The site on the urease accessory protein UreF from Pseudomonadota posed a problem of mixed chemistry. Its helices and loops presented acidic side chains close to methionines, aliphatic groups and aromatic rings. A binder had to cover the greasy surface without stripping water from charges that it could not pair. The starting point was a helical minibinder of 77 residues.

Target sequence: MNKFEQNKIVDNGLYYLLSWFSPNYPVGSYAYSHGLEYAVETGIVDNIYHLENWIKDLLFYGTGANDAIFINQTYESILSNNYELFVDIAIMSKSYMPTQEIALESEQQGISFYKVTSATLSSKKFEKLINSIMSYITYPIVVGCAGALINIKKIHLINSYLHAFISNILSAALRIMPVGQTDIQCLLFKFKKDIQTISTNTLSKSLEDIGSSTFMIDWASANHEGQYSRLFRS

Starting binder sequence: MSDEELFERIVKFLKEEERKIPGITDEEAKKVLGSIELAKVKFKKYMAGKHPKRHLKITIFLLRFAATKILEYAAAR

Co-folded model of the target and the binder:
């Protein structure tokens, strides 16, 4: 392959983003909708306003914001060849999850994304890196790693990830709520500015910005009061 | 209480709770105890001043992961 054709392949980042974040990419997109299904069944979400607020909370203060930080940090660790940091990010991404269900979903999406993407990238470096963190594999880590290795512009990677995040939740909403396709598309477009804001803000954030309470302080303060199950249900 | 004393107290407590789970499998025990042992490694790095904010945060998340698994495995009985 000559230098011109090699440069064309490197410049083809949009094609990867369209493929990776397509609804047909086999990452089990229905797994992220389970939180919404429970919220609908229990009445926490029962109209388009509740759905919008539910998604905003996930995007700004939940999994969306945290995944964006993990993608950004992973991407930078790969570019800087900082393998100790790469492993630490993976460990944190697996261990920070608030519930077993969320942790399993991110792990399963990560494994599925790796399986398909490794077959299409044919990169020994990608395989070596992901194998080194297989015990801590999560979806945002594999995405950040793959995006860095093929030099996708980081802001586009994060924007596309968050767009797919919201799109998958909205597709679940069509299935389980009395909302129409037009309502969902209008709402998705409404999130355009929010996605841009989160993506831009993520560029200046670090692992210290991953949302959680200080476990050691909470544990110590509850140690003499009794039931540890209340601590872990956060 | 110093960070070291608090860490050791939490580790002792989690190990005691893991031992109380009836019929815990070797695989389940390994997941809990493995997370605790990795937390010890990261805590030592924190105490040595190596990237202390990062390593303390990882330590905390690993202890929480172990605690969550203990509750999950105990509830499955």
């Amino acid at each position: 392959m000559n230098k011109f054709e090699q440069n064309k392949i490197v410049d083809n980042g949009l094609y990867y983003l369209l493929s990776w974040f397509s609804p047909n990419y086999p990452v089990g997109s229905y797994a992220y909708s389970h939180g919404l299904e429970y919220a609908v069944e229990t009445g926490i979400v029962d109209n388009i306003y509740h759905l919008e607020n539910w998604i905003k909370d996930l995007l700004f203060y939940g999994t969306g914001a945290n995944d964006a930080i993990f993608i950004n940090q992973t991407y930078e660790s790969i570019l800087s060849n900082n393998y100790e940091l790469f492993v630490d990010i993976a460990i944190m991404s697996k261990s920070y999850m608030p519930t077993q269900e969320i942790a399993l979903e991110s792990e399963q999406q990560g494994i599925s994304f790796y399986k398909v993407t490794s077959a299409t990238l044919s990169s020994k470096k990608f395989e070596k890196l992901i194998n080194s963190i297989m015990s801590y594999i999560t979806y945002p880590i594999v995405v950040g790693c793959a995006g860095a290795l093929i030099n996708i512009k980081k802001i586009h990677l994060i924007n596309s990830y968050l767009h797919a995040f919201i799109s998958n939740i909205l597709s679940a909403a069509l299935r389980i709520m009395p909302v129409g396709q037009t309502d969902i598309q209008c709402l998705l477009f409404k999130f355009k500015k929010d996605i841009q804001t989160i993506s831009t803000n993520t560029l200046s954030k670090s692992l210290e910005d991953i949302g959680s309470s200080t476990f050691m302080i909470d544990w110590a303060s509850a140690n003499h009061e009794g039931q540890y199950s209340r601590l872990f249900r956060s | 209480m110093s960070d070291e004393e608090l860490f050791e107290r939490i580790v002792k407590f989690l190990k005691e709770e893991e031992r109380k789970i009836p019929g815990i499998t070797d695989e389940e025990a390994k997941k809990v105890l493995g997370s605790i042992e990795l937390a010890k490694v990261k805590f030592k790095k924190y105490m040595a001043g190596k990237h202390p904010k990062r390593h303390l945060k990882i330590t905390i998340f690993l202890l929480r992961f172990a605690a969550t698994k203990i509750l999950e495995y105990a509830a499955a009985r």

All structures and binding outcomes here came from prediction, and none was measured. Each candidate was compared with its parent, the best design up to that point.

With Phe61Tyr, in the binder's third helix, the candidate was predicted to bind equally well. Phenylalanine lay against the target's Met92, Ser95, Tyr96 and Ile210, and tyrosine kept much of that seat while trading Ile210 for Phe215. The added hydroxyl brought no evident benefit, and Phe61 stayed.

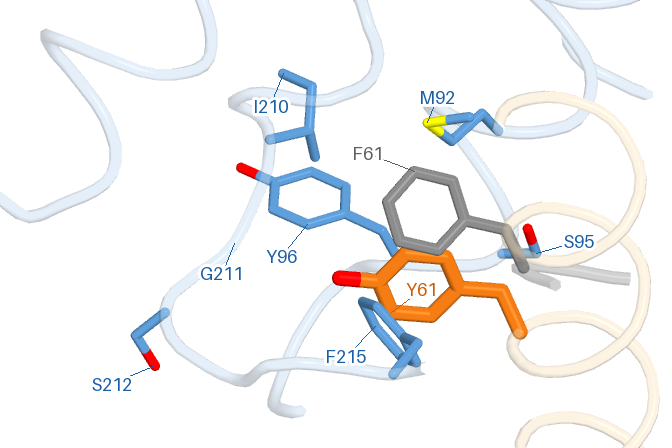
Phe61Tyr beside target Met92, Ser95, Tyr96, Ile210 and Phe215, with the old side chain gray, the new one orange and target residues blue. Throughout, dashed lines are the polar contacts of just the one model drawn; only those that persist from model to model count as bonds in the text.

Taken alone, Lys42Tyr in the second helix was expected to bind more tightly than the parent. Lysine had formed a salt bridge with the target's Asp88, whereas tyrosine hydrogen-bonded to it and rested against both Asp88 and Ile91. A ring tipped with a hydroxyl plausibly suited this border between charged and greasy surface. Contacts also shifted elsewhere, with the first helix gaining a hold on target Phe232. This candidate became the parent.

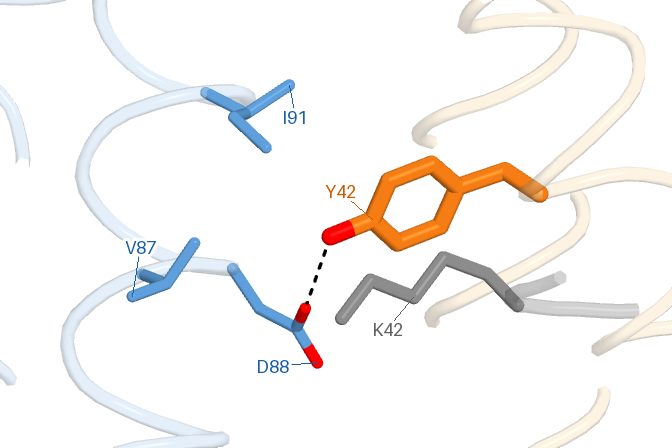
Lys42Tyr with target Val87, Asp88 and Ile91.

Between the parent and Arg54Tyr, in the third helix, the better predicted binder was the parent. Arginine lay along the target's Leu85, Asp88 and Leu207 and paired its charge with Asp88. Tyrosine lost both the salt bridge and the Leu85 contact, which probably explained the decline. Arg54 was retained.

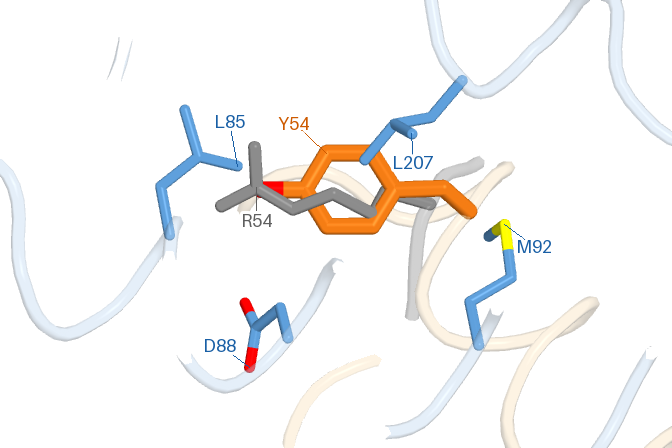
Arg54Tyr with target Leu85, Asp88, Met92 and Leu207.

The modeled complex suggested that Phe7Met, in the first helix, left binding about the same. The phenyl ring had leaned on the target's Trp219, which methionine only grazed, while binder Asp3 picked up contact with that tryptophan. The ring seemed dispensable, but the parent stood.

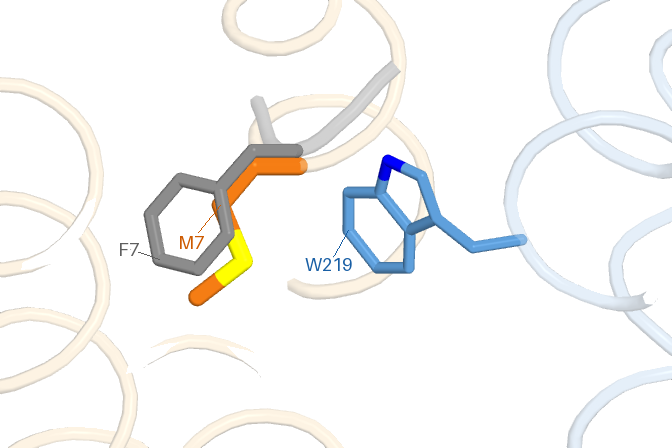
Phe7Met with target Trp219.

With Leu14Phe, also in the first helix, predicted binding appeared unaffected. Both side chains met the target's Phe232, and the neighboring binder Phe13 lost its own contact there. The larger residue offered no net gain and was not kept.

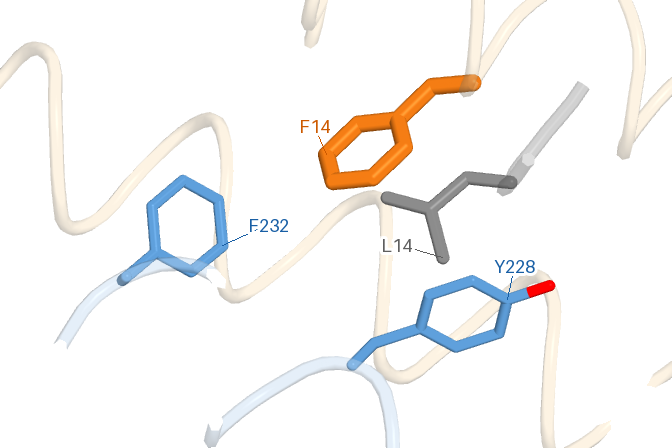
Leu14Phe with target Tyr228 and Phe232.

When Lys50Tyr, in the loop before the third helix, was combined with Arg54Ala, the binder was predicted to bind far worse. In the parent, Lys50 only brushed the target's Glu84, while Arg54 bridged to Asp88. The candidate could not be placed reliably, so its contacts were unknown. Removing two positive charges beside an acidic patch was a plausible cause, but the blame could not be divided, and both substitutions were dropped.

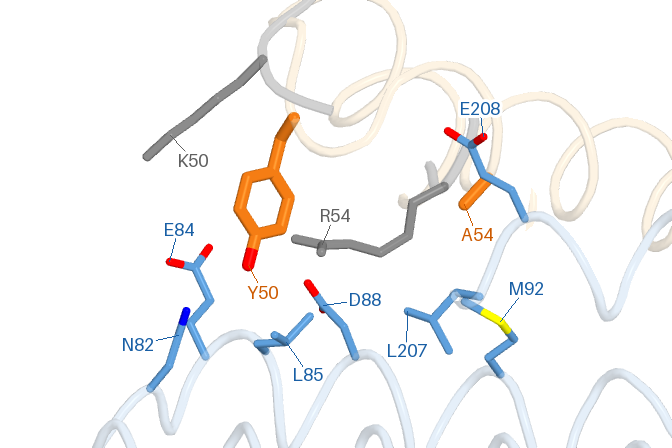
Lys50Tyr and Arg54Ala near target Glu84, Leu85, Asp88 and Leu207.

On its own, Lys53Arg in the third helix was expected to bind about as tightly as the parent. Lysine touched the target's Glu208, and arginine added a salt bridge to it and reached Phe215. Other contacts slipped, including the close fit of binder Arg54 against Asp88, perhaps offsetting the gain. Lys53 remained.

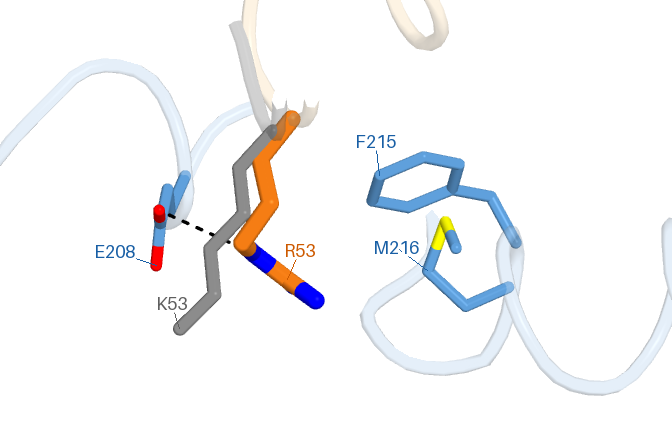
Lys53Arg with target Glu208, Phe215 and Met216.

Of the parent and Phe61Trp, the parent was by far the better predicted binder. Phenylalanine sat among the target's Met92, Ser95, Tyr96, Ile210 and Phe215, but with tryptophan no dependable arrangement of the complex emerged. Since tyrosine had been tolerated, the pocket probably had room for a single ring and too little for a fused pair. Phe61 was kept.

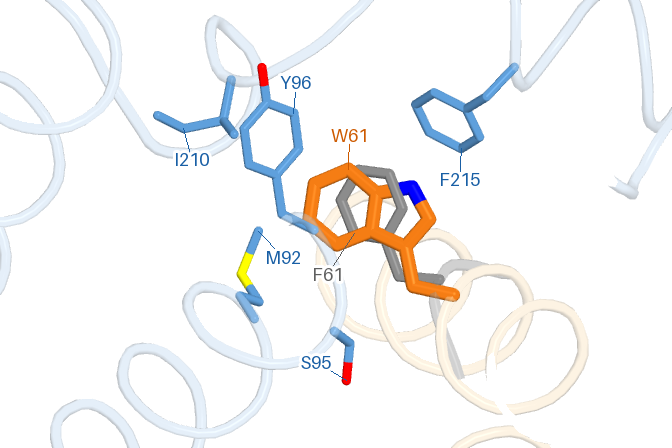
Phe61Trp with target Met92, Ser95, Tyr96, Ile210 and Phe215.

Modeling indicated that Arg9Lys, in the first helix, made little difference to binding. Arginine had a salt bridge to the target's Glu225 and a hydrogen bond to Tyr228, whereas lysine merely rested against Tyr228. Those polar links apparently contributed little, and the parent was unchanged.

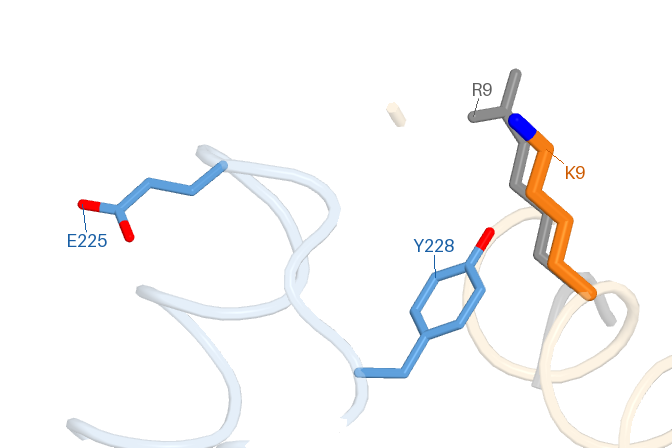
Arg9Lys with target Glu225 and Tyr228.

In the presence of Arg64Leu, in the third helix, predicted binding appeared enhanced. Both residues lay against the target's Phe215, but leucine could do so without bringing a charge to a nonpolar surface. The binder also shifted, and its Lys57 gained a hydrogen bond to the backbone of target Glu208 as some first-helix contacts fell away. The benefit may therefore have come from the new seating. Leu64 was carried forward.

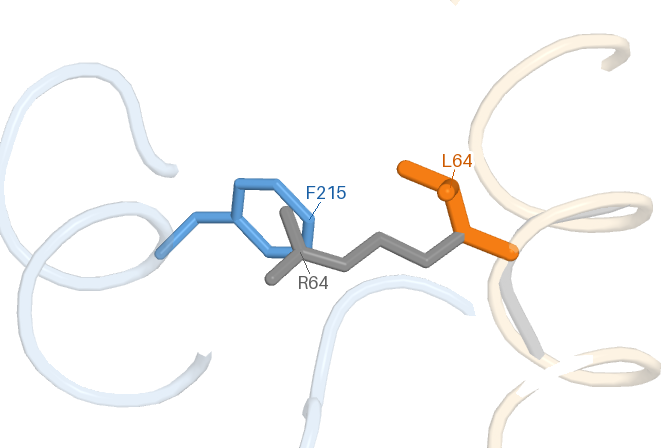
Arg64Leu with target Phe215, the old binder laid onto the new pose.

If His55Arg and Leu62Thr were made together in the third helix, the binder was predicted to bind far worse. Arginine replaced a hydrogen bond to the target's Asp88 with salt bridges to Glu84 and Asp88. Threonine, however, scarcely reached Ile91 and Ser95, which leucine had covered, and binder Lys57 lost contact with target Leu207 and Ile210. Lost nonpolar contact may have outweighed the new ion pairs, although neither substitution was tested alone. Both were discarded.

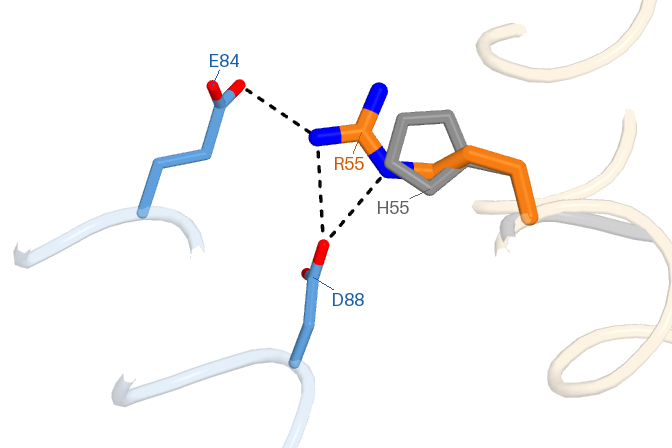
His55Arg with target Glu84 and Asp88, the old binder laid onto the new pose.

The candidate carrying Ile58Phe and Leu64Val, both in the third helix, was expected to bind far less tightly than the parent. Ile58 had fitted against the target's Asp88 and Met92, and Leu64 against Phe215, but the new complex was too uncertain to interpret. The ring may have crowded the interface, or valine, shorter and less suited to helices, may have weakened it. Neither was adopted.

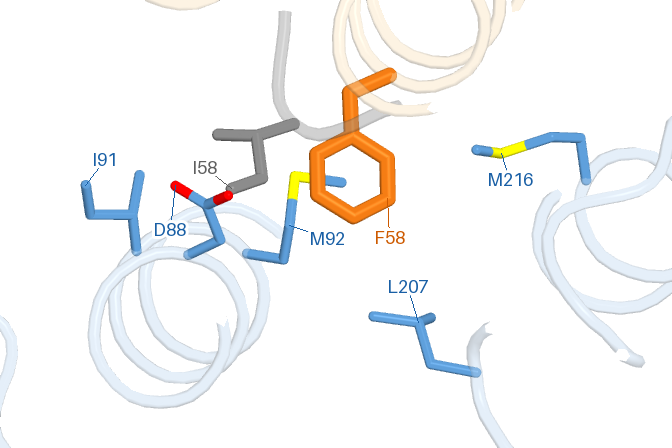
Ile58Phe with target Asp88, Ile91, Met92, Leu207 and Met216.

Between the parent and Thr68Ile, further along the third helix, the prediction favored neither. Both branched side chains touched the target's Pro98, which suggested that this contact was indifferent to the hydroxyl. Thr68 stayed.

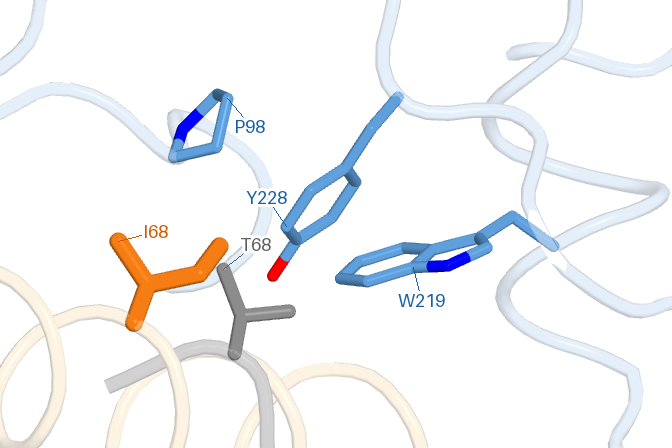
Thr68Ile with target Pro98, Trp219 and Tyr228.

The modeled complex suggested that Arg54Tyr, now made in the parent carrying Leu64, loosened binding. Tyrosine hydrogen-bonded to the target's Asp88, reached Met92 and linked its backbone to Glu208, but gave up the salt bridge and Leu85. The binder shifted, costing its His55 a hydrogen bond to Asp88 and its Lys57 some nonpolar contact. The new interactions apparently could not replace the charge pair, and arginine was retained.

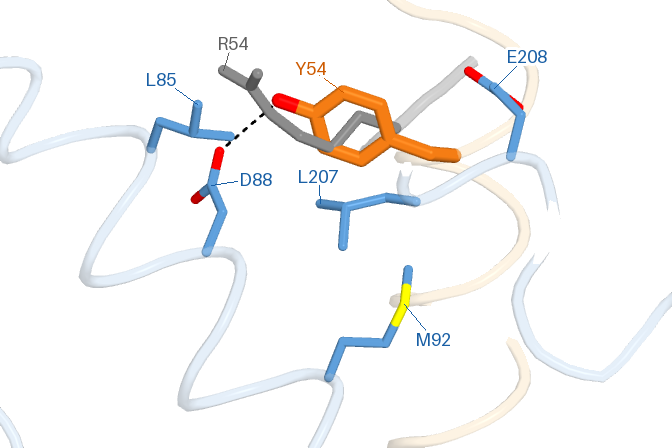
Arg54Tyr with target Leu85, Asp88, Met92, Leu207 and Glu208.

With Ser35Asp in the second helix and Phe65Trp in the third, predicted binding appeared greatly enhanced. Neither residue at position 35 made lasting contact with the target. Phe65 had touched only Ser95, whereas tryptophan spread across the target's Ser95, Met97, Thr99, Gln100 and Ala103. Binder Glu72 and Tyr73 gained hydrogen bonds to Gln100, although Leu64 left Phe215. The broad indole was the likelier source of the gain, but no candidate separated the substitutions. Both entered the parent.

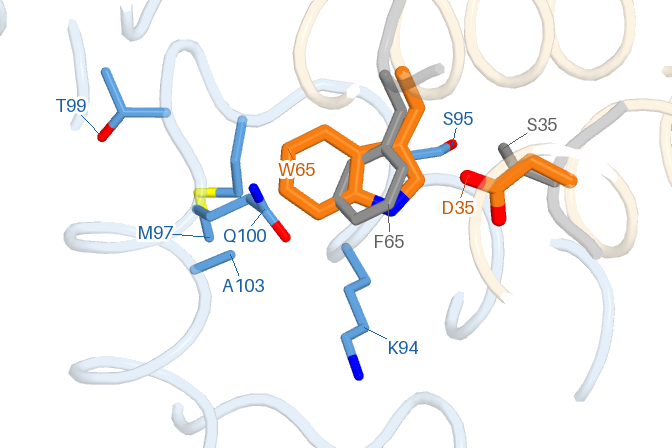
Ser35Asp and Phe65Trp, with target Ser95, Met97, Thr99, Gln100 and Ala103.

With Leu38Phe, in the second helix, the binder was predicted to bind worse. Leucine touched both Ile91 and Tyr136 of the target, while phenylalanine kept only Tyr136, and binder Lys50 lost its salt bridge to Glu84. The flat ring probably fitted this spot less well than a branched chain, so Leu38 remained.

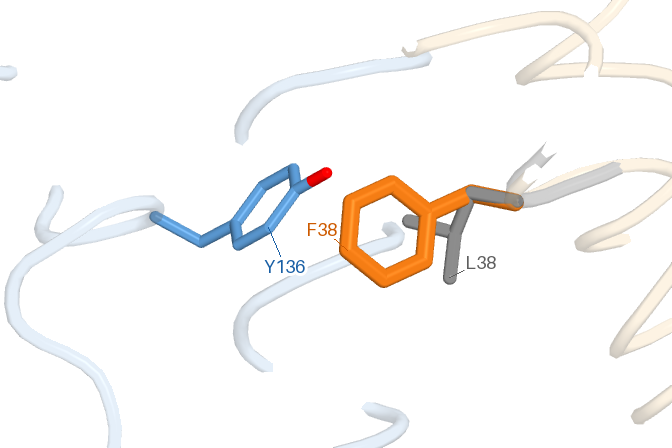
Leu38Phe with target Tyr136, the old binder laid onto the new pose.

Taken alone in the parent carrying Asp35 and Trp65, Arg54Tyr was expected to bind far less tightly. Tyrosine preserved the contacts with the target's Leu85, Asp88 and Leu207 and hydrogen-bonded to Asp88, yet it could form no salt bridge. Binder Lys57 and Trp65 also lost touch with target Ile210 and Met97, respectively. Across all the parents in which it was tried, the common loss at this position was the charge pair, which pointed to it as the cause. Arg54 stayed.

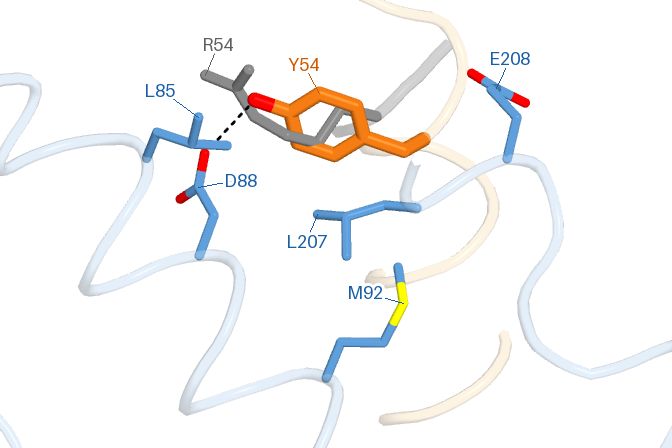
Arg54Tyr with target Leu85, Asp88, Met92, Leu207 and Glu208.

The best design overall carried Ser35Asp, Lys42Tyr, Arg64Leu and Phe65Trp. It was predicted to bind far better than the starting binder, with a confidently modeled interface.

Final binder sequence: MSDEELFERIVKFLKEEERKIPGITDEEAKKVLGDIELAKVYFKKYMAGKHPKRHLKITIFLLLWAATKILEYAAAR

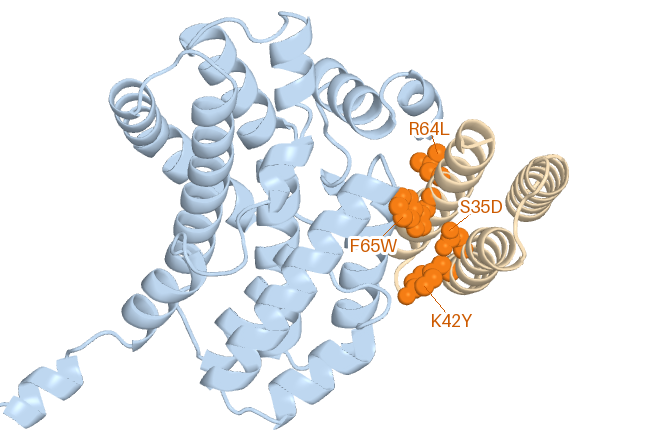
The whole final complex, with the target pale blue, the binder pale orange and side chains that differ from the start as orange spheres.

The predictions favored a binder that relied on its third helix, supported by the second. At the target's Asp88, they favored a positive charge from Arg54, with Tyr42 and His55 supplying hydrogen bonds. Across the target's Ile91, Met92 and Tyr96, the preferred design placed aliphatic side chains at binder positions 38, 58 and 62 and a single aromatic ring at 61, while Lys57 bonded to the backbone of target Glu208 and Ile210. Leucine was preferred to arginine at 64. Toward the target's Gln100, the favored arrangement was a broad Trp65, seen only together with Asp35, flanked by hydrogen bonds from Glu72 and Tyr73.

The predictions argued against tyrosine at 54, tryptophan at 61 and phenylalanine at 38, and against the pairs Lys50Tyr with Arg54Ala, His55Arg with Leu62Thr, and Ile58Phe with Leu64Val. The substitutions tried in the first helix made little difference, and added salt bridges did not by themselves ensure tighter predicted binding.